Substitutions in a minibinder modelled against a biotin ligase

The target is biotin--[acetyl-CoA-carboxylase] ligase from Candidatus Ratteibacteria.

Target sequence: MKVKRIFGEKVYRYASLPSTMEKAGELAERGEPEGTVVIAESQSKGRGRWGRRWFSPEGGLYFSLILRPGEKKLVKSIPILAGLSLKRAIKKVTGLASWMKLPNDILINKKKVAGILLEKKNSFLILGIGINTNIKEEELTEFSATSLSRLTGKRIDNKKLLETFLQDFEESYFVDNFRGKD

Starting binder sequence: DKKKEKELKEKIKLIEEFLNALLNGDDEDDEKLVKDHEKKMSDIDKFDDDELEKFDEAIEKFMEKFRQ

A model of the two together, with the target as the first chain:
């Protein structure tokens, strides 16, 4: 089927934001459609689970995706499905195998390379993803985190990684819309 | 050898139990469920990449079945 891609059709790009999730929420409140992506080159208040921060210096890939699922979509499955898509995208773009630390972290060699967060609002969801792609080693001061560029020794193509993820996740996200289960 | 295969199967069962509890439970319980799961999986580093891939395969298989 030649269906036009929905995820990433509209993209808002920023040099810096407090959080891409916050900006995506504002855009969603104003009616931006499902599949709209917000990207920042850095975040000063990147969000993690339970009030924690996601360290977001220049070089990494930080984006949020507006989702508007129907009644039958199981909301809590979305971050897990996104994690599986992200693992496949990282493997495709970098060759690196990774492990999903349920529910929201992607690890390589026991070190965090990406985090996934879903925020639920009344009429939409915001899926936030932070990936340590090209963050310099001296900026990764915690032993529990690493970057894809450190692991490969090469610069990561953030655009290609994002596009690969969006294509995979869109397919996964929409598979369930038409099943009509009892 | 067989001891490690038993531990692998036990971890896969823990993953499946966690996913079931998380996906079917109330949001207010999620933090406790996650912390308990992280504690039960704290020794995951003794498994190699092939064994860790089996954990991810279990997640994917669970999600395929759960979504049906």
């Amino acid at each position: 089927m030649k269906v036009k891609r929905i995820f990433g059709e509209k993209v808002y790009r920023y040099a810096s934001l407090p959080s891409t999730m916050e900006k995506a929420g504002e855009l969603a409140e104003r009616g931006e459609p499902e599949g709209t992506v917000v990207i920042a080159e850095s975040q000063s208040k990147g969000r993690g689970r339970w009030g924690r921060r996601w360290f977001s210096p220049e070089g990494g890939l930080y984006f949020s995706l507006i989702l508007r699922p129907g009644e039958k979509k199981l909301v809590k499955s979305i971050p897990i499905l996104a994690g599986l898509s992200l693992k496949r995208a990282i493997k495709k773009v970098t060759g690196l195998a990774s492990w999903m630390k349920l529910p929201n972290d992607i690890l390589i060699n026991k070190k965090k390379v990406a985090g996934i967060l879903l925020e639920k609002k009344n009429s939409f969801l915001i899926l936030g993803i932070g990936i340590n792609t090209n963050i310099k080693e001296e900026e990764l001061t915690e032993f529990s985190a690493t970057s894809l560029s450190r692991l490969t020794g090469k610069r990561i193509d953030n655009k290609k990684l994002l596009e690969t993820f969006l294509q995979d996740f869109e397919e996964s996200y929409f598979v369930d819309n038409f099943r009509g289960k009892d | 050898d067989k001891k490690k295969e038993k531990e692998l199967k036990e971890k896969i069962k823990l993953i499946e139990e966690f996913l079931n509890a998380l996906l079917n439970g109330d949001d207010e319980d999620d933090e406790k469920l996650v912390k308990d799961h992280e504690k039960k999986m704290s020794d995951i580093d003794k498994f190699d990449d092939d064994e860790l891939e089996k954990f991810d395969e279990a997640i994917e298989k669970f999600m395929e079945k759960f979504r049906q």

All structures and binding effects described here are computed predictions, not measurements.

1. E60S leaves predicted affinity essentially unchanged, and the starting design remains the baseline. In the binder's third helix, Glu60 lies against the target's Leu84 and forms a salt bridge with its Arg88. The short, neutral serine loses that bridge and only grazes Leu84, suggesting that the charge pair is dispensable.

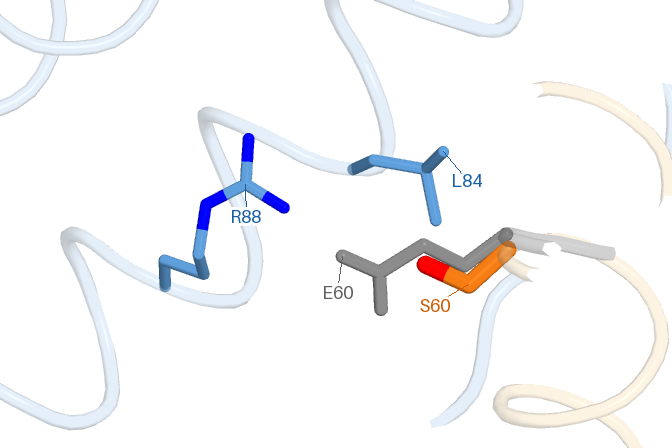
E60S beside target Leu84 and Arg88, with the old side chain gray, the new one orange and target residues blue. The close-ups each come from a single predicted structure, whose polar contacts are dashed; the text goes by what most predictions agree on, which may be fewer bonds.

2. L23I makes little difference to predicted binding and is not retained. Leu23, in the binder's first helix, rests on target Lys76 and Ser77. Isoleucine contacts Ser77 and Ile80 instead, apparently exchanging one hydrophobic contact for a comparable one.

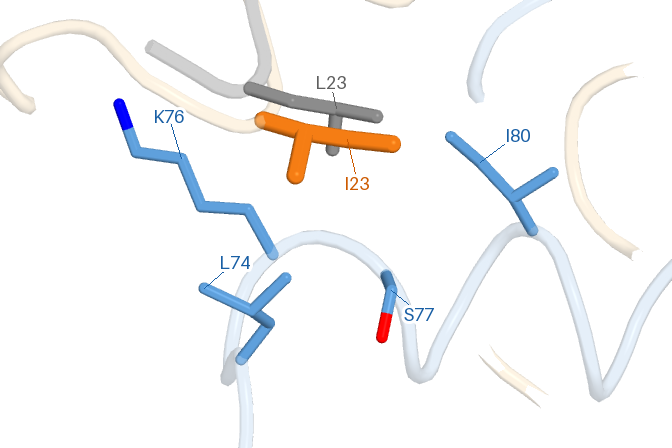
L23I with target Leu74, Lys76, Ser77 and Ile80.

3. F18V+D45K+E60L+Q68R is predicted to impair binding, so the baseline stands. Val18 and Leu60 still reach target Leu102 and Leu84, respectively, while position 68 remains uninvolved. Lysine at 45 gives up a salt bridge to the target's Lys110, which now has the same charge. Binder Asp27 and Asp30 also lose their bridges to target Lys76. The effect cannot be assigned to any single substitution.

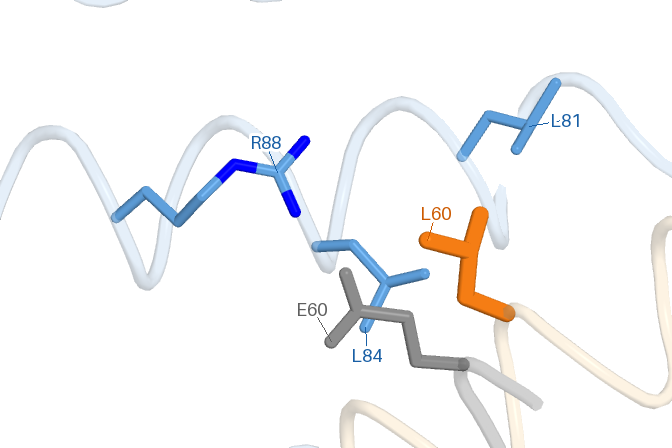
E60L with target Leu81, Leu84 and Arg88.

4. With V34F+D45W+E60M+R67Q, the modelled interface deteriorates and the candidate is discarded. In the binder's second helix, Phe34 keeps target Pro103 but trades Trp50 for Arg49, and Trp45 spreads over target Trp99, Leu107, Asn109 and Lys110. Positions 45, 60 and 67 all lose salt bridges. The added aromatic surface seemingly fails to compensate.

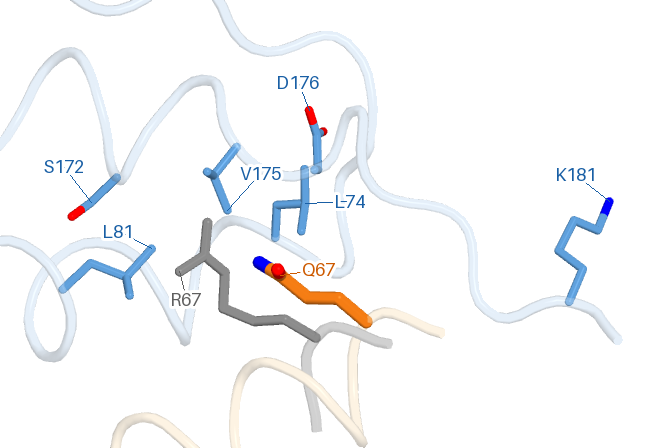
R67Q with nearby target residues, including Leu81, Ser172, Val175 and Asp176.

5. D26P has no appreciable effect on predicted affinity, and the baseline is kept. Asp26, in the loop after the binder's first helix, only brushes target Lys76. With proline, the backbone hydrogen bond to that lysine passes from binder Gly25 to position 26, which may explain the even result.

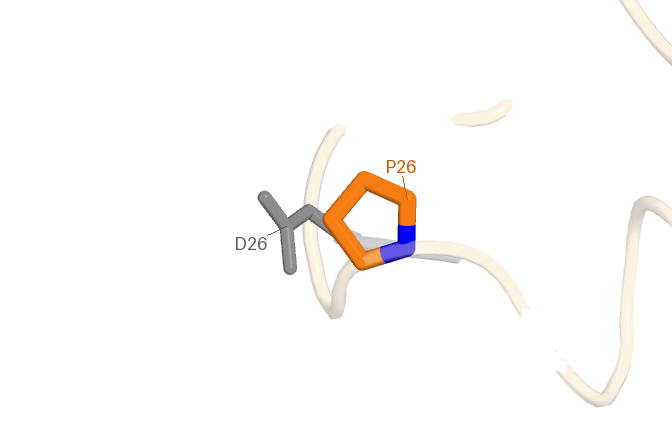
D26P, with no target residue close enough to be drawn.

6. R67Q alone is predicted to bind about as tightly as the baseline and is not adopted. Near the binder's C-terminus, Arg67 pairs with target Asp176 and hydrogen-bonds to the backbone of Ser172. Glutamine keeps only the packing against target Leu81, while binder Asp27 gains a salt bridge to target Lys120. This substitution is therefore unlikely to explain candidate 4 by itself.

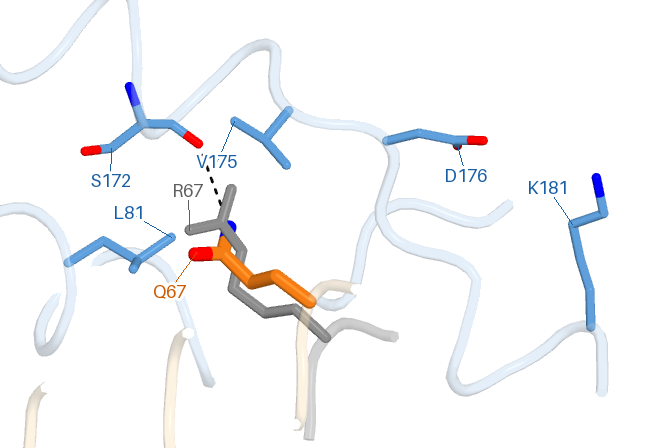
R67Q with target Leu81, Ser172, Val175, Asp176 and Lys181.

7. For V34I+D45L+M63L+R67K, predicted affinity holds roughly steady, leaving the baseline in place. Ile34 preserves valine's contacts with target Trp50 and Pro103, and Lys67 preserves the bridge to target Asp176. Leu63 keeps target Leu81 but loses Ser77 and Ile80, and Leu45 scarcely meets target Lys110. The largely conservative chemistry probably makes the set tolerable.

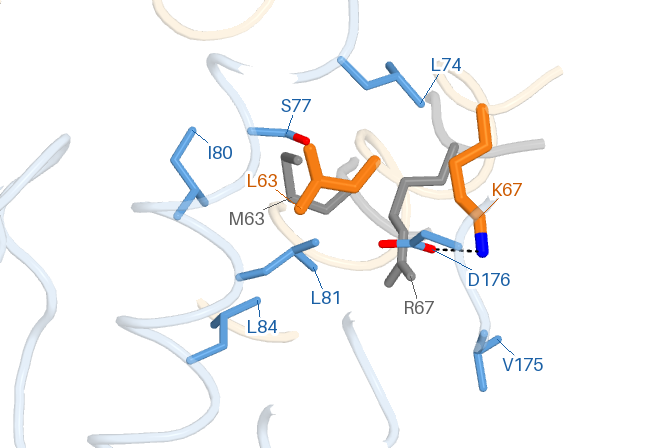
R67K and M63L with target residues including Ser77, Ile80, Leu81 and Asp176.

8. D56Q is neutral for predicted binding and is set aside. Asp56, in the binder's third helix, forms a salt bridge with target Lys87. Glutamine cannot, but it packs against target Lys87, Trp99 and Met100 and hydrogen-bonds to the Met100 backbone. These gains may offset the missing charge.

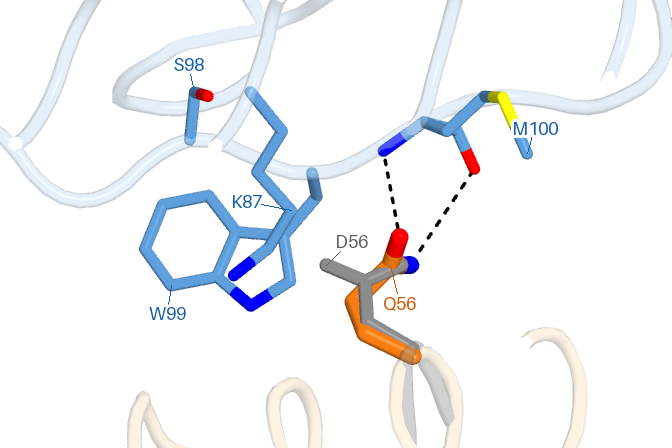
D56Q with target Lys87, Ser98, Trp99 and Met100.

9. L22V+L23V+M63E+F66M is a poorer predicted binder and is rejected. Val22 keeps its contacts with target Lys76, but Val23 shifts to target Leu74, and Met66 moves from Leu74 to Ser77 and Leu81. Glu63 loses target Ser77 and Ile80 and takes over the Arg88 bridge from binder Glu60. A carboxylate against target Leu81 and Leu84 may be costly, although its effect is not isolated.

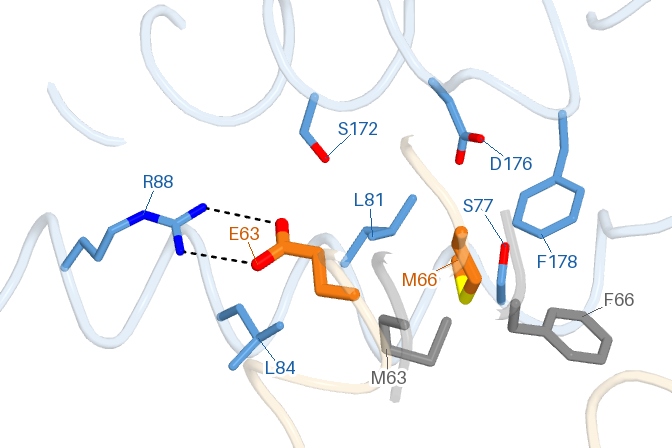
M63E and F66M with target residues including Ser77, Leu81, Leu84 and Arg88.

10. K65R leaves the modelled interface much as it was, and the baseline is unchanged. Neither basic side chain at this third-helix position makes a lasting contact with the target.

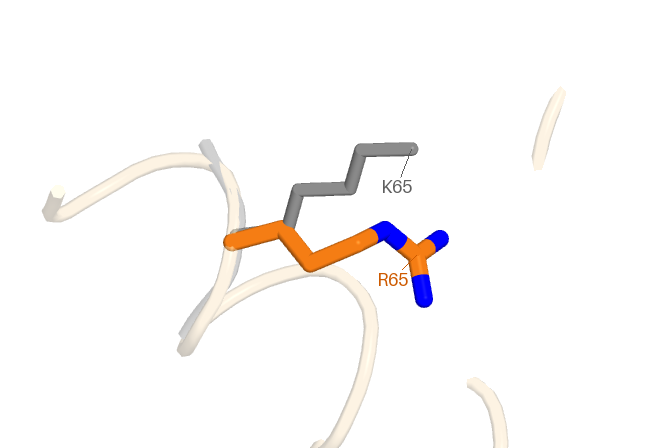
K65R, with no target residue near enough to appear.

11. E60A shifts predicted affinity too little to displace the baseline. Like serine, alanine forfeits the bridge to target Arg88 and only skims Leu84, reinforcing the inference that position 60 needs neither charge nor length.

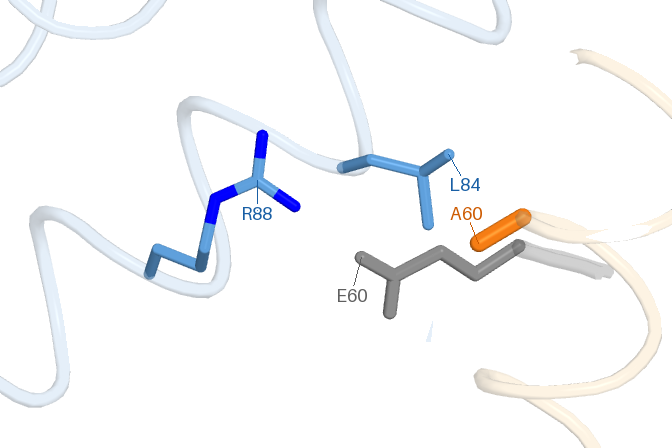
E60A with target Leu84 and Arg88.

12. Predicted affinity falls sharply with L19M+L22R+D26N+I59G, which is discarded. Met19 adds target Ile80 to its Leu102 contact, and Asn26 stays peripheral. Arg22, however, brings positive charge near target Lys76 and loses leucine's packing and backbone hydrogen bond there. Gly59 removes the side chain that met target Leu84, Met100 and Leu102. Either loss could contribute.

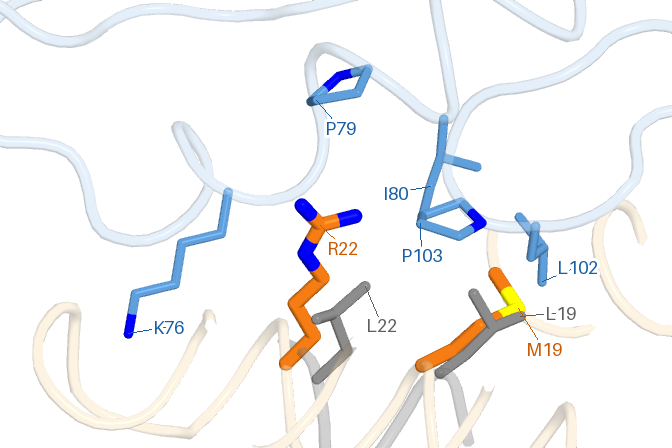
L22R and L19M with target Lys76, Pro79, Ile80, Leu102 and Pro103.

13. F55M is predicted to improve binding and becomes the baseline. In the binder's third helix, phenylalanine and methionine alike make only marginal contact with target Trp99, and the salt bridge from binder Asp45 to target Lys110 disappears. The contacts do not explain the gain.

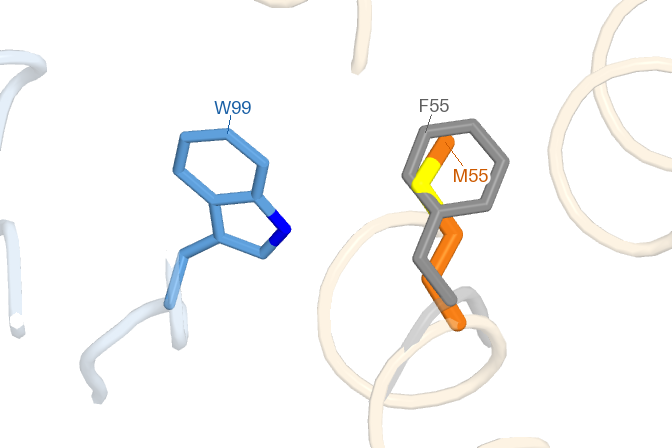
F55M with target Trp99.

14. With K39E+I59T+E64K+R67M, the modelled interface improves, and all four substitutions enter the baseline. Binder positions 39 and 64 have no stable target contact before or after. Thr59 keeps target Leu84 but releases Met100 and Leu102, while binder Ile15 now reaches Leu102. Met67 lacks arginine's hydrogen bond to target Ser172 and lies on Leu74 and Leu81. A nonpolar chain plausibly suits these leucines, but the credit belongs to the whole set.

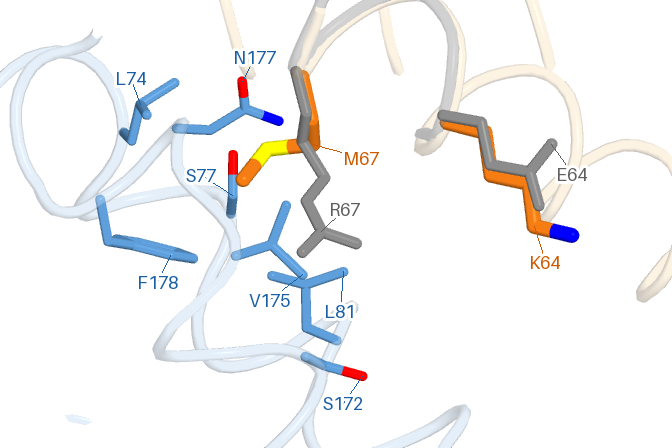
R67M and E64K with target residues including Leu74, Ser77, Leu81 and Ser172.

15. F47L is predicted to bind more weakly and is not retained. Phe47, in the loop before the binder's third helix, hardly contacts target Lys110, whereas Leu47 forms a backbone hydrogen bond with it. Elsewhere, binder Glu38, Glu53 and Thr59 lose contacts with target Lys101, Lys87 and Leu84, respectively. The phenyl ring may help position the binder's helices.

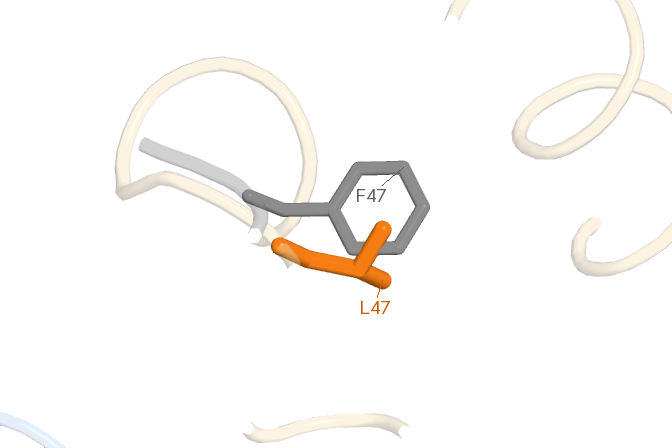
F47L, with no target residue within drawing range.

16. F18L+L22I+D30S+F66W is a much poorer predicted binder, and the baseline stands. In the baseline, binder Phe18 covers target Leu102 and Pro103; leucine reaches only Leu102. Ile22 loses the backbone hydrogen bond to target Lys76, and Ser30 loses the salt bridge to it. Trp66 settles on target Ser77, apparently without making up for these losses.

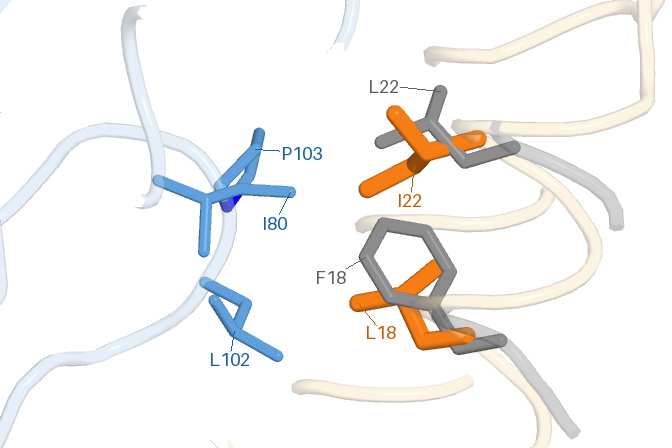
L22I and F18L with target Ile80, Leu102 and Pro103.

17. F18I is predicted to impair binding severely and is rejected. Isoleucine keeps target Leu102 but loses Pro103. Binder Ile15 also leaves Leu102, and binder Leu22 and Asp30 lose their polar links to target Lys76. The aromatic ring thus appears to seat the first helix, consistent with the losses in candidates 3 and 16, which also replace it.

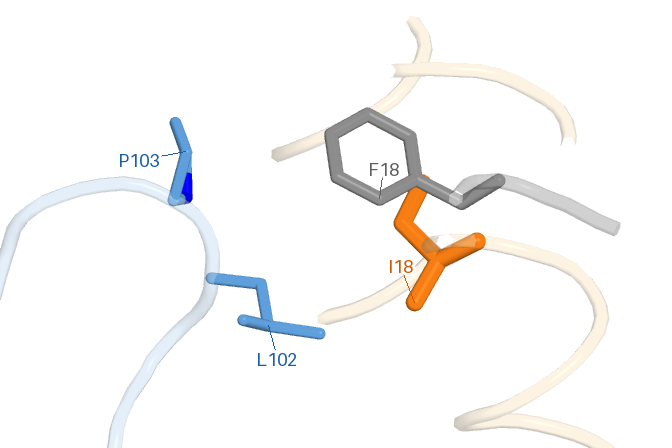
F18I with target Leu102 and Pro103.

The best design is candidate 14, which carries K39E+F55M+I59T+E64K+R67M and is predicted to bind far more tightly than the starting design.

Final binder sequence: DKKKEKELKEKIKLIEEFLNALLNGDDEDDEKLVKDHEEKMSDIDKFDDDELEKMDEATEKFMKKFMQ

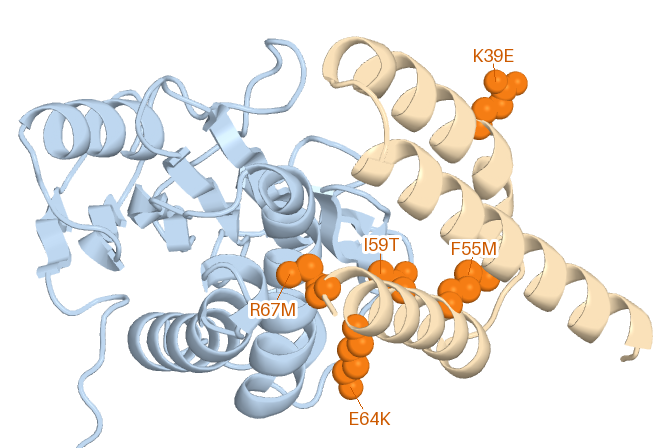
The final complex, with the target pale blue, the binder pale orange and side chains that differ from the start as orange spheres.

The predictions favor a binder that covers the target's hydrophobic patches and surrounds its lysines with acidic groups. Target Leu102 and Pro103 are best served by an aromatic Phe18, the clearest requirement, supported by binder Ile15, Leu19 and a modest aliphatic residue at 34. Target Lys76 is held by the binder backbone at 22 and 25, by Leu23, and by Asp27 and Asp30. Binder Met63 and Met67 provide nonpolar cover for the target helix bearing Leu74, Ile80 and Leu81, while Ile44, Leu52 and Asp56 meet target Trp99. The predictions also favor Met55 and Phe47, despite their slight direct contact.

Salt bridges from binder positions 45, 56, 60 and 67 appear dispensable. The clearest changes to avoid are isoleucine at 18 and leucine at 47. Other aliphatic residues at 18, replacement of Leu22 or Asp30, glycine at 59, glutamate at 63 and aromatic bulk at 34 or 45 also warrant caution, though they occur only in combined substitutions predicted to weaken binding.